Designing a minibinder against the tor operon response regulator inhibitor

The target was the response regulator inhibitor for the tor operon, from Enterobacterales: MKNQLIQNDQASRLVDMKFMCAQSGLSKAYFYKLVAAGLLPKPIKFGRASRWPYSDYQGLVAKLEANRTSVADQTD

The starting binder was a helical protein of 84 residues: SYSDDEIFMAALDILAEDDEYAVDKVESIIHALRRRLRRRGKMSKEIQEKFEKLIKLIKEAKENPELKDEVMEIIVDLMILVRQ

This is the structural model for those sequences.
Amino acid sequence: MKNQLIQNDQASRLVDMKFMCAQSGLSKAYFYKLVAAGLLPKPIKFGRASRWPYSDYQGLVAKLEANRTSVADQTD
Amino acid sequence: SYSDDEIFMAALDILAEDDEYAVDKVESIIHALRRRLRRRGKMSKEIQEKFEKLIKLIKEAKENPELKDEVMEIIVDLMILVRQ
Repeated sequence: MKNQLIQNDQASRLVDMKFMCAQSGLSKAYFYKLVAAGLLPKPIKFGRASRWPYSDYQGLVAKLEANRTSVADQTD
Repeated sequence: SYSDDEIFMAALDILAEDDEYAVDKVESIIHALRRRLRRRGKMSKEIQEKFEKLIKLIKEAKENPELKDEVMEIIVDLMILVRQ
């Protein structure tokens, strides 16, 4: 029981803008525009440093996948 | 003609570039945007305070490029406020 709960630490880790850009290949401006659109939550502030839970990034990808599927169902 | 959002998004695009003049270009855009919003009656007290904070931070960012992300974050805050 106990060992599986410890392995979930990766899902709770904090990531920065550089990580999200490197992992996705998208620009910093793109991610800030997604914050403005409400698709990515605002970062957690540590002084001037900004961090997101990795789950926020995962949730963003899931939202974009869901929108792609929804767009595919549209007619002209 | 450009919407307020389009102008804010252009500022974000410029700041994301590896251009040594990016902060200076955005400073000009932010001053122009403040004048535009004032003329249109969109300058609430909260928006005015946010612009003042942003302009102060932009001056710091000219000497400290690591502050560019914080500048971008305040621009996002302003975009959200202006939409309301």

The site combined a helical patch of the target, including K28, A29, Y32, K33, V35 and A36, with nearby strands and loops bearing K42, K45, R48 and S50. The binder met it through helices 1, 3 and 4. All structures were computed, and the effect of each mutation was inferred from those predictions rather than measured. Each step was made on, and compared with, the best design so far, called the template. Mutations always refer to the binder.

Step 1. A16G/V71A ranked better and became the template. In helix 1, A16 had rested against target A29, a contact that glycine gave up. Position 71, in helix 4, had no lasting contact with the target before or after. The contacts did not explain the gain, and neither mutation could be credited alone.

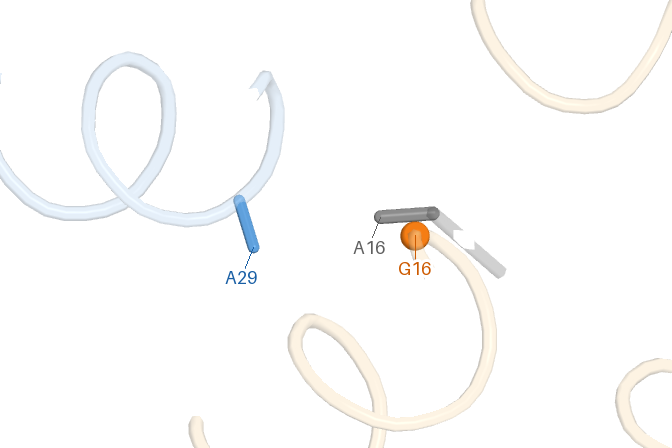
A16G beside target A29, with the old side chain in gray, the new in orange and target residues in blue. Only one of the repeated predictions is pictured each time, with dashes for its possible hydrogen bonds; the text goes by what most predictions agree on, which may be fewer bonds.

Step 2. M9Y/E73Q was predicted to be very damaging. Tyrosine lay against target K33 just as methionine had in helix 1. In helix 4, E73 had packed on target Y32, hydrogen-bonded to Y32 and S50, and formed a salt bridge with K45. Neutral glutamine kept only the packing and the S50 bond, and binder I80 left target A36. The missing charge was a plausible cause.

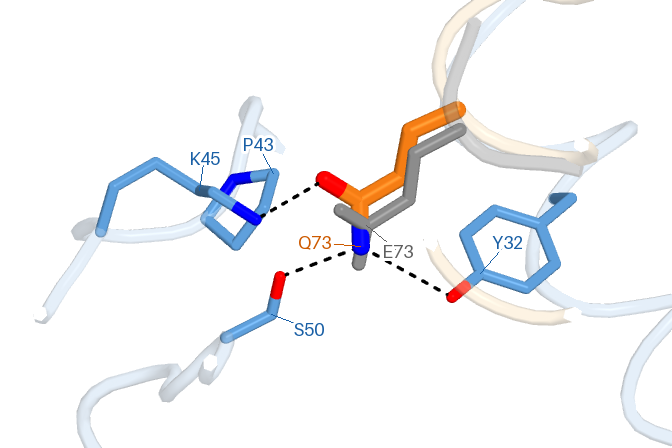
E73Q with target Y32, P43, K45 and S50.

Step 3. K56Q/L57V was expected to enhance affinity and was carried into the template. Neither helix 3 position had made steady contact, and afterwards V57 only grazed target R48. Binder E60 regained the salt bridge to R48 seen in the starting design, although binder K53 also came near that like charge. Removing a lysine may have suited this positive surface, but the two mutations were not separated.

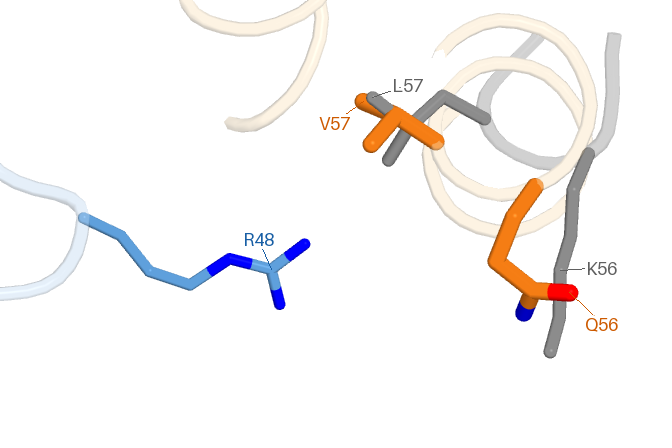
K56Q and L57V near target R48.

Step 4. With E73L/V76S, the design was predicted to bind much more weakly. Leucine packed against target Y32, P43 and K45 but could form none of glutamate's polar bonds. V76, in helix 4, had covered target Y32, V35 and A36; serine packed only on V35 and hydrogen-bonded to the Y32 backbone. That bond apparently could not repay the combined losses.

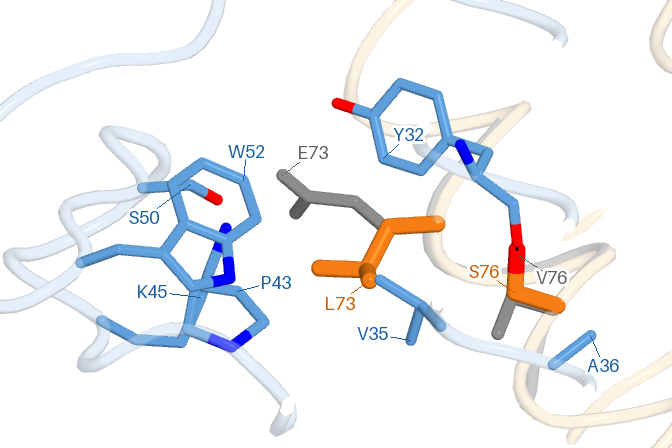
E73L and V76S with target Y32, V35, A36, P43, K45 and S50.

Step 5. R40E/E73L ranked worse. Position 40, in helix 2, stayed out of contact. Leucine again traded the polar bonds of E73 for packing, here on target Y32 and P43, while binder D69 picked up packing and a hydrogen bond with Y32. The milder drop hinted that V76S had added to the harm in step 4, though R40E might also have helped here.

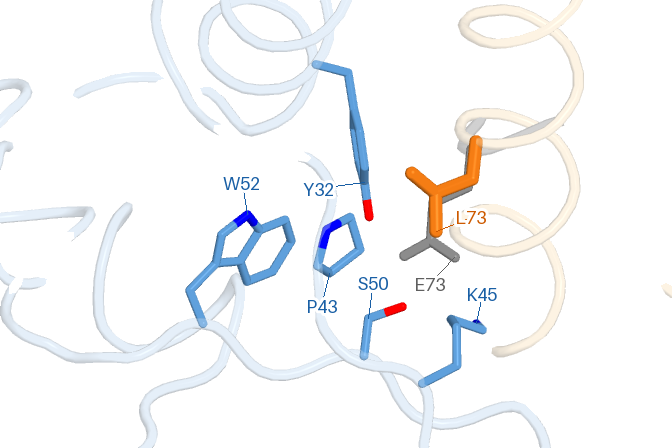
E73L with target Y32, P43, K45 and S50.

Step 6. E60D/E73K was expected to reduce affinity sharply. The shorter aspartate in helix 3 no longer reached target R48. K73 hydrogen-bonded to target S50 and the R48 backbone, but could not pair with the positive K45. Binder L67 and E70 also lost their contacts with R48, and D77 its bridge to target K42, suggesting a broadly weakened charge match.

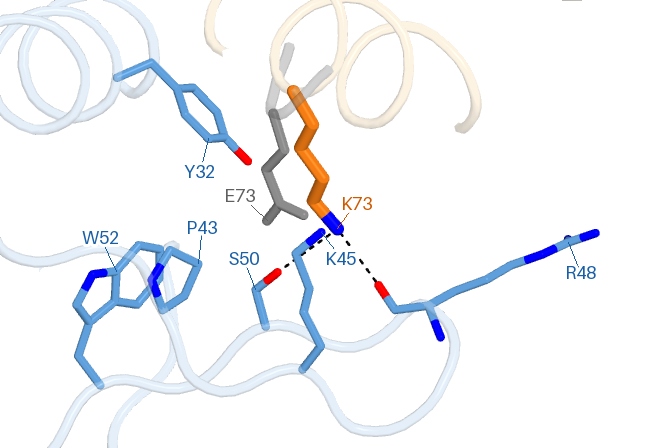
E73K with target Y32, K45, R48 and S50.

Step 7. E60T/D69G ranked far worse. Threonine dropped the bridge to target R48. D69, in helix 4, had packed against target K28 and paired with its charge, whereas glycine merely brushed Y32. Binder I80 lost target A36 too. Removing acids from a positive site was the likely problem, and glycine may also have loosened the helix.

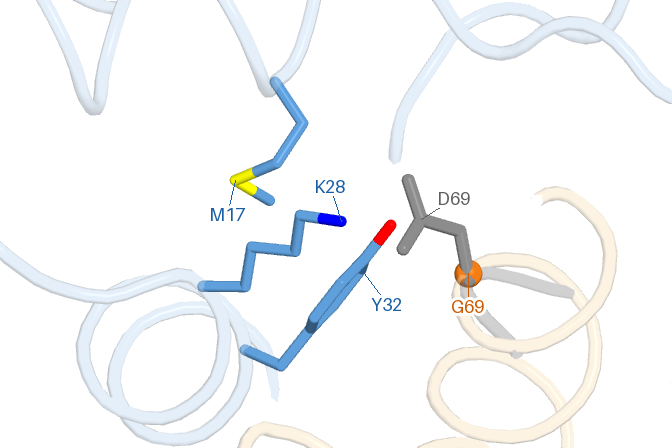
D69G with target M17, K28 and Y32.

Step 8. M72Y/D77R, both in helix 4, was predicted to be highly damaging. Flexible M72 had fitted against target K28, A29 and Y32, and the bulkier tyrosine missed A29. Arginine turned the D77 salt bridge with target K42 into a meeting of like charges. Binder L12 and I80 also lost their packing, so both shape and charge may have suffered.

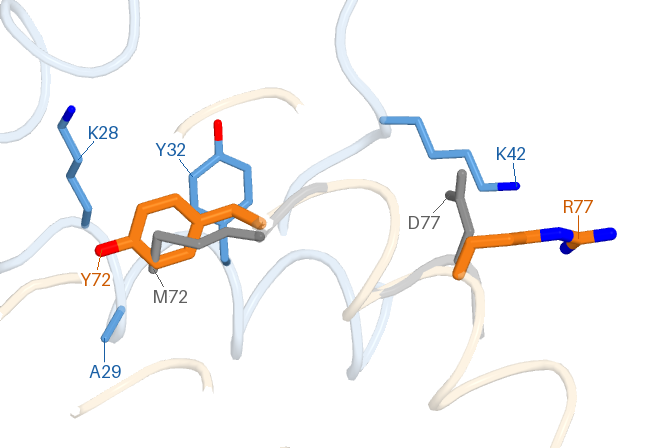
M72Y and D77R with target K28, A29, Y32 and K42.

Step 9. Much weaker binding was predicted for M72I/M79E. Branched isoleucine reached only target Y32, leaving K28 and A29. Further along helix 4, M79 had packed on target A36, which glutamate hardly touched, and binder L12 came away from Y32. A charged group offers little to an alanine, and both positions seemed to need methionine's nonpolar reach.

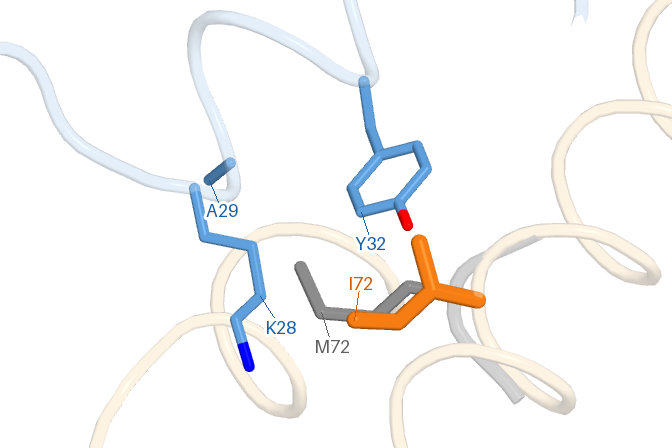
M72I with target K28, A29 and Y32.

Step 10. D69K/E73I ranked far below the template. The binder could not be placed reliably, so its new contacts were unknown. The mutations removed the acids paired with target K28 and K45 and added a positive charge, which probably undermined the attraction.

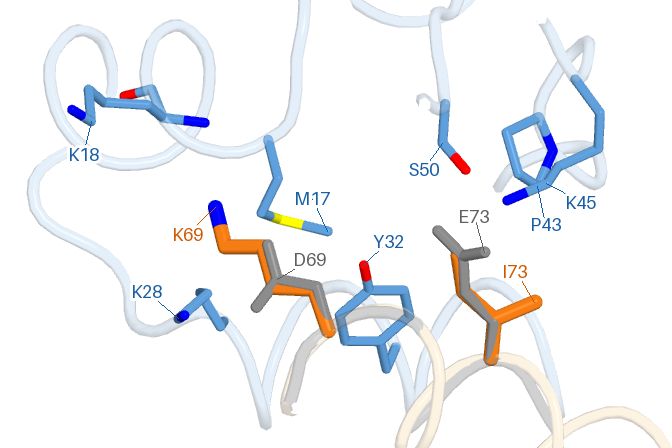
D69K and E73I, laid onto the earlier design's pose, with target K28, Y32, K45 and S50.

Step 11. D69A/M72V was expected to reduce affinity greatly, and it too gave no trustworthy binding arrangement. Both original residues had contacted target K28, with M72 extending to A29 and Y32. Shortening them together presumably cost both charge pairing and nonpolar cover.

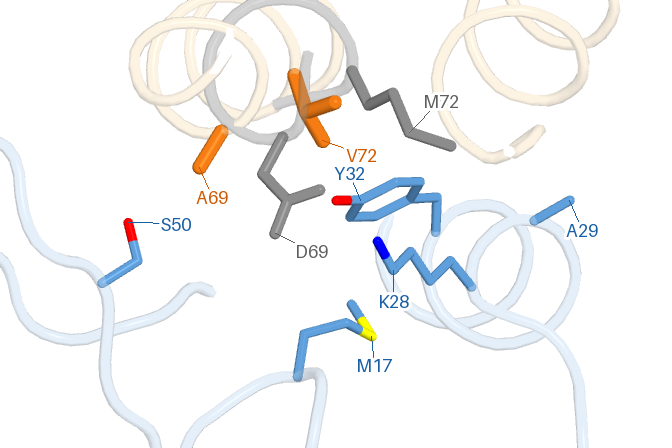
D69A and M72V with target K28, A29 and Y32.

Step 12. E70I/E73K was predicted to be severely damaging. The binder's position was again uncertain. In the template, these helix 4 glutamates had bridged to target R48 and K45, respectively, and neither isoleucine nor lysine could supply that negative charge.

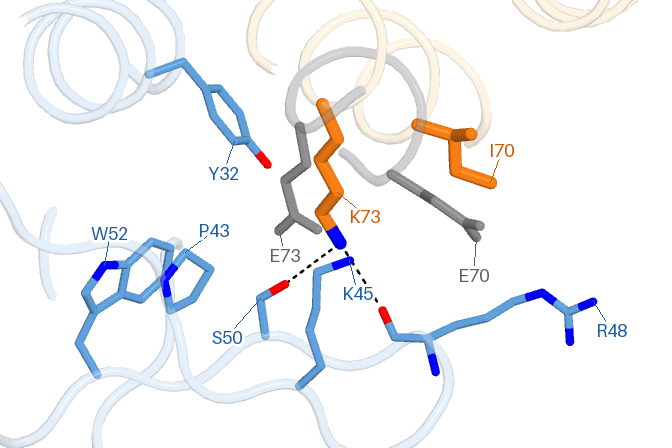
E70I and E73K with target Y32, K45, R48 and S50.

Step 13. The L12I/D69N variant was predicted to bind more weakly. In helix 1, isoleucine packed on target A29 and K33 instead of Y32, and binder I80 lost target A36. Asparagine gave up the salt bridge to target K28 but hydrogen-bonded to it and packed on K28 and Y32. That may explain why the drop was gentler than in the earlier steps that changed D69, although the accompanying mutations differed.

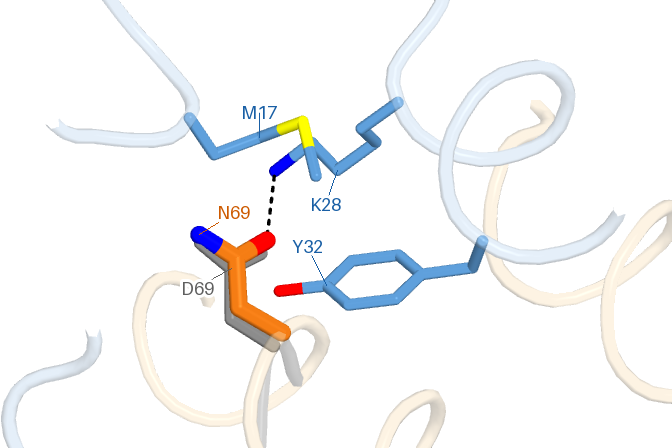
D69N with target M17, K28 and Y32.

Step 14. L67E/E73N ranked much worse. L67, in helix 4, had packed on target R48. Glutamate formed a salt bridge there instead, but binder E60 and E70 lost theirs, with E70 turning to target K45. N73 kept only the Y32 packing and the S50 bond. The added acid seemed to reshuffle existing pairs without making up for E73.

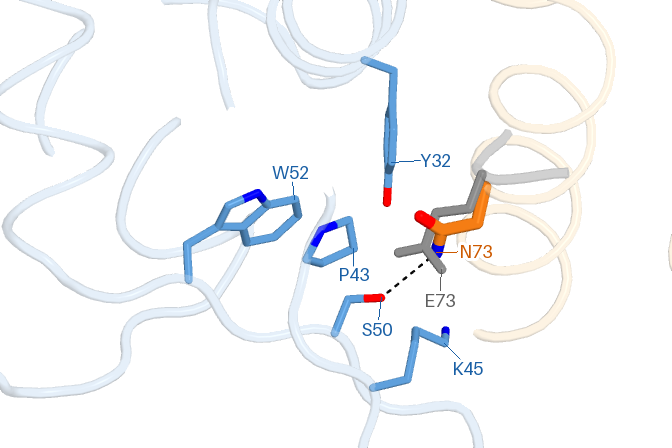
E73N with target Y32, K45 and S50.

Step 15. L67I/E70Q was expected to reduce affinity. Isoleucine scarcely reached target R48, and glutamine lay against it without a salt bridge. Binder K53 moved away from R48, but any relief from repulsion was apparently outweighed. Arginine offers both a nonpolar stem and a charged tip, and this pair loosened the hold on each.

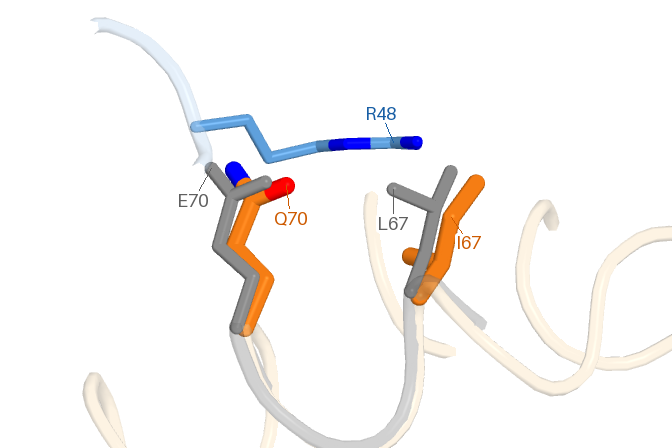
L67I and E70Q beside target R48.

Step 16. A large loss of affinity was predicted for E73T/M79H. Short threonine only skimmed target Y32, P43, K45 and S50, and histidine made little contact with target A36. Helix 4 thus gave up polar bonds and nonpolar packing together, either of which could have mattered.

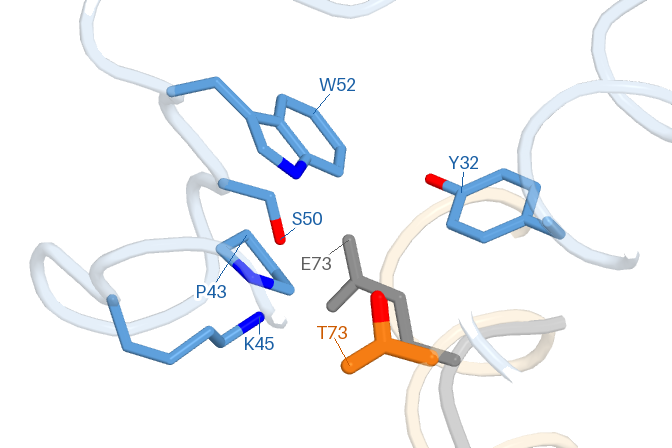
E73T with target Y32, P43, K45 and S50.

Step 17. L12Q/M72E was predicted to be very damaging, and no dependable complex emerged. L12 and M72 had both packed on target Y32, so polar replacements probably served its ring poorly. Extra negative charge did not rescue the design, even near target K28.

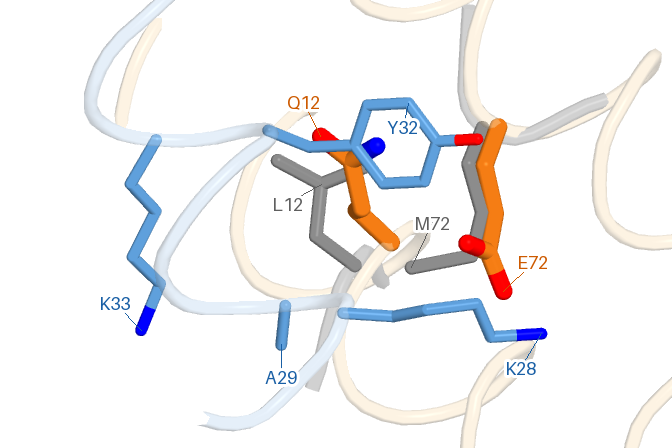
L12Q and M72E with target K28, A29, Y32 and K33.

Step 18. M9I/E73K ranked far worse. Isoleucine preserved the packing on target K33. Lysine again bonded to target S50 and the R48 backbone without bridging to K45, while binder E70 lost target R48 and I80 lost A36. With the position 9 contact intact, the charge reversal was the likelier cause.

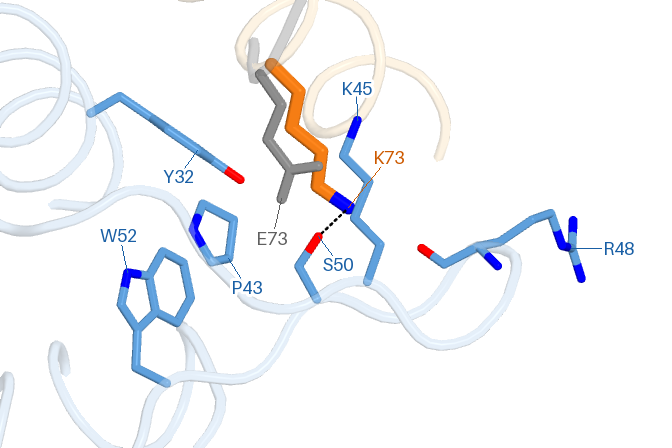
E73K with target Y32, K45, R48 and S50.

Step 19. E60Q/E73Q was predicted to bind far more weakly. Q60 lost target R48, and binder I80 lost target A36. Q73 still packed on target Y32 and hydrogen-bonded to Y32, K45 and S50. Since glutamine closely matches glutamate in shape, the result pointed to the charge at one or both positions.

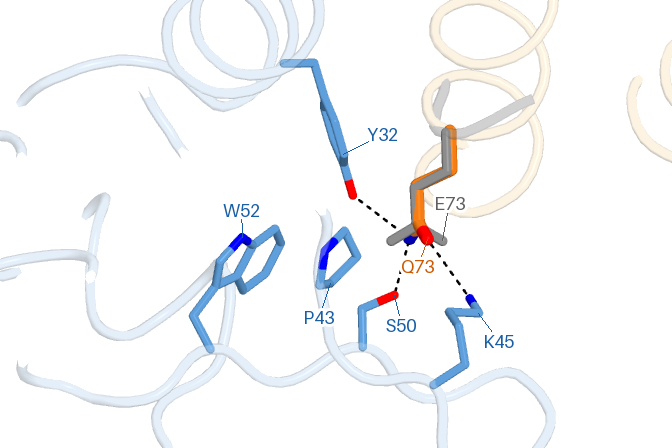
E73Q with target Y32, K45 and S50.

The best design was the template from step 3, carrying A16G/K56Q/L57V/V71A. It ranked far better than the start and had a confidently predicted interface.

Its sequence was: SYSDDEIFMAALDILGEDDEYAVDKVESIIHALRRRLRRRGKMSKEIQEKFEKLIQVIKEAKENPELKDEAMEIIVDLMILVRQ

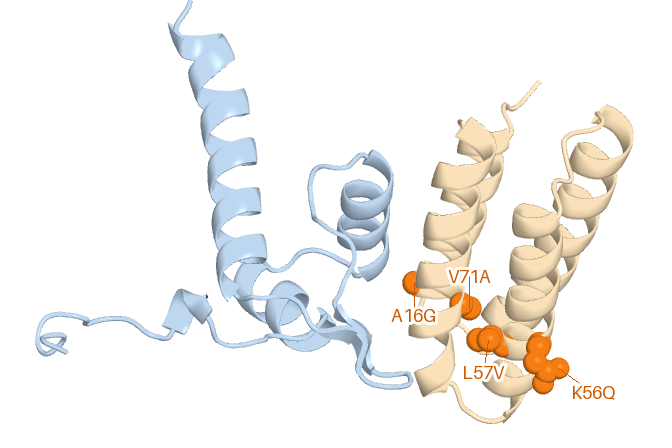
The final complex, with the target in pale blue, the binder in pale orange and side chains that differ from the start as orange spheres.

The predictions favored a nonpolar core with well-placed acids around it. On the binder, that meant L12 and a long, flexible M72 against target Y32, V76 over Y32, V35 and A36, and M79 and I80 on A36. The acids were D69 for target K28, E73 for K45, D77 for K42, and E60 and E70 for R48, with L67 packed alongside that arginine. Binder M9 and D13 against target K33, and R83 bonded to the A36 backbone, completed the interface, though D13, I80 and R83 were never varied.

The most consistent preference was for glutamate at position 73, whose reach and charge served target Y32, K45 and S50 at once. Every variant lacking it ranked worse, although each carried a second mutation. The predictions argued against neutralizing or reversing the interface acids, putting polar residues in the core, or replacing M72 with branched or aromatic side chains. The gains came from changes at or beyond the edge of the site that left these contacts in place.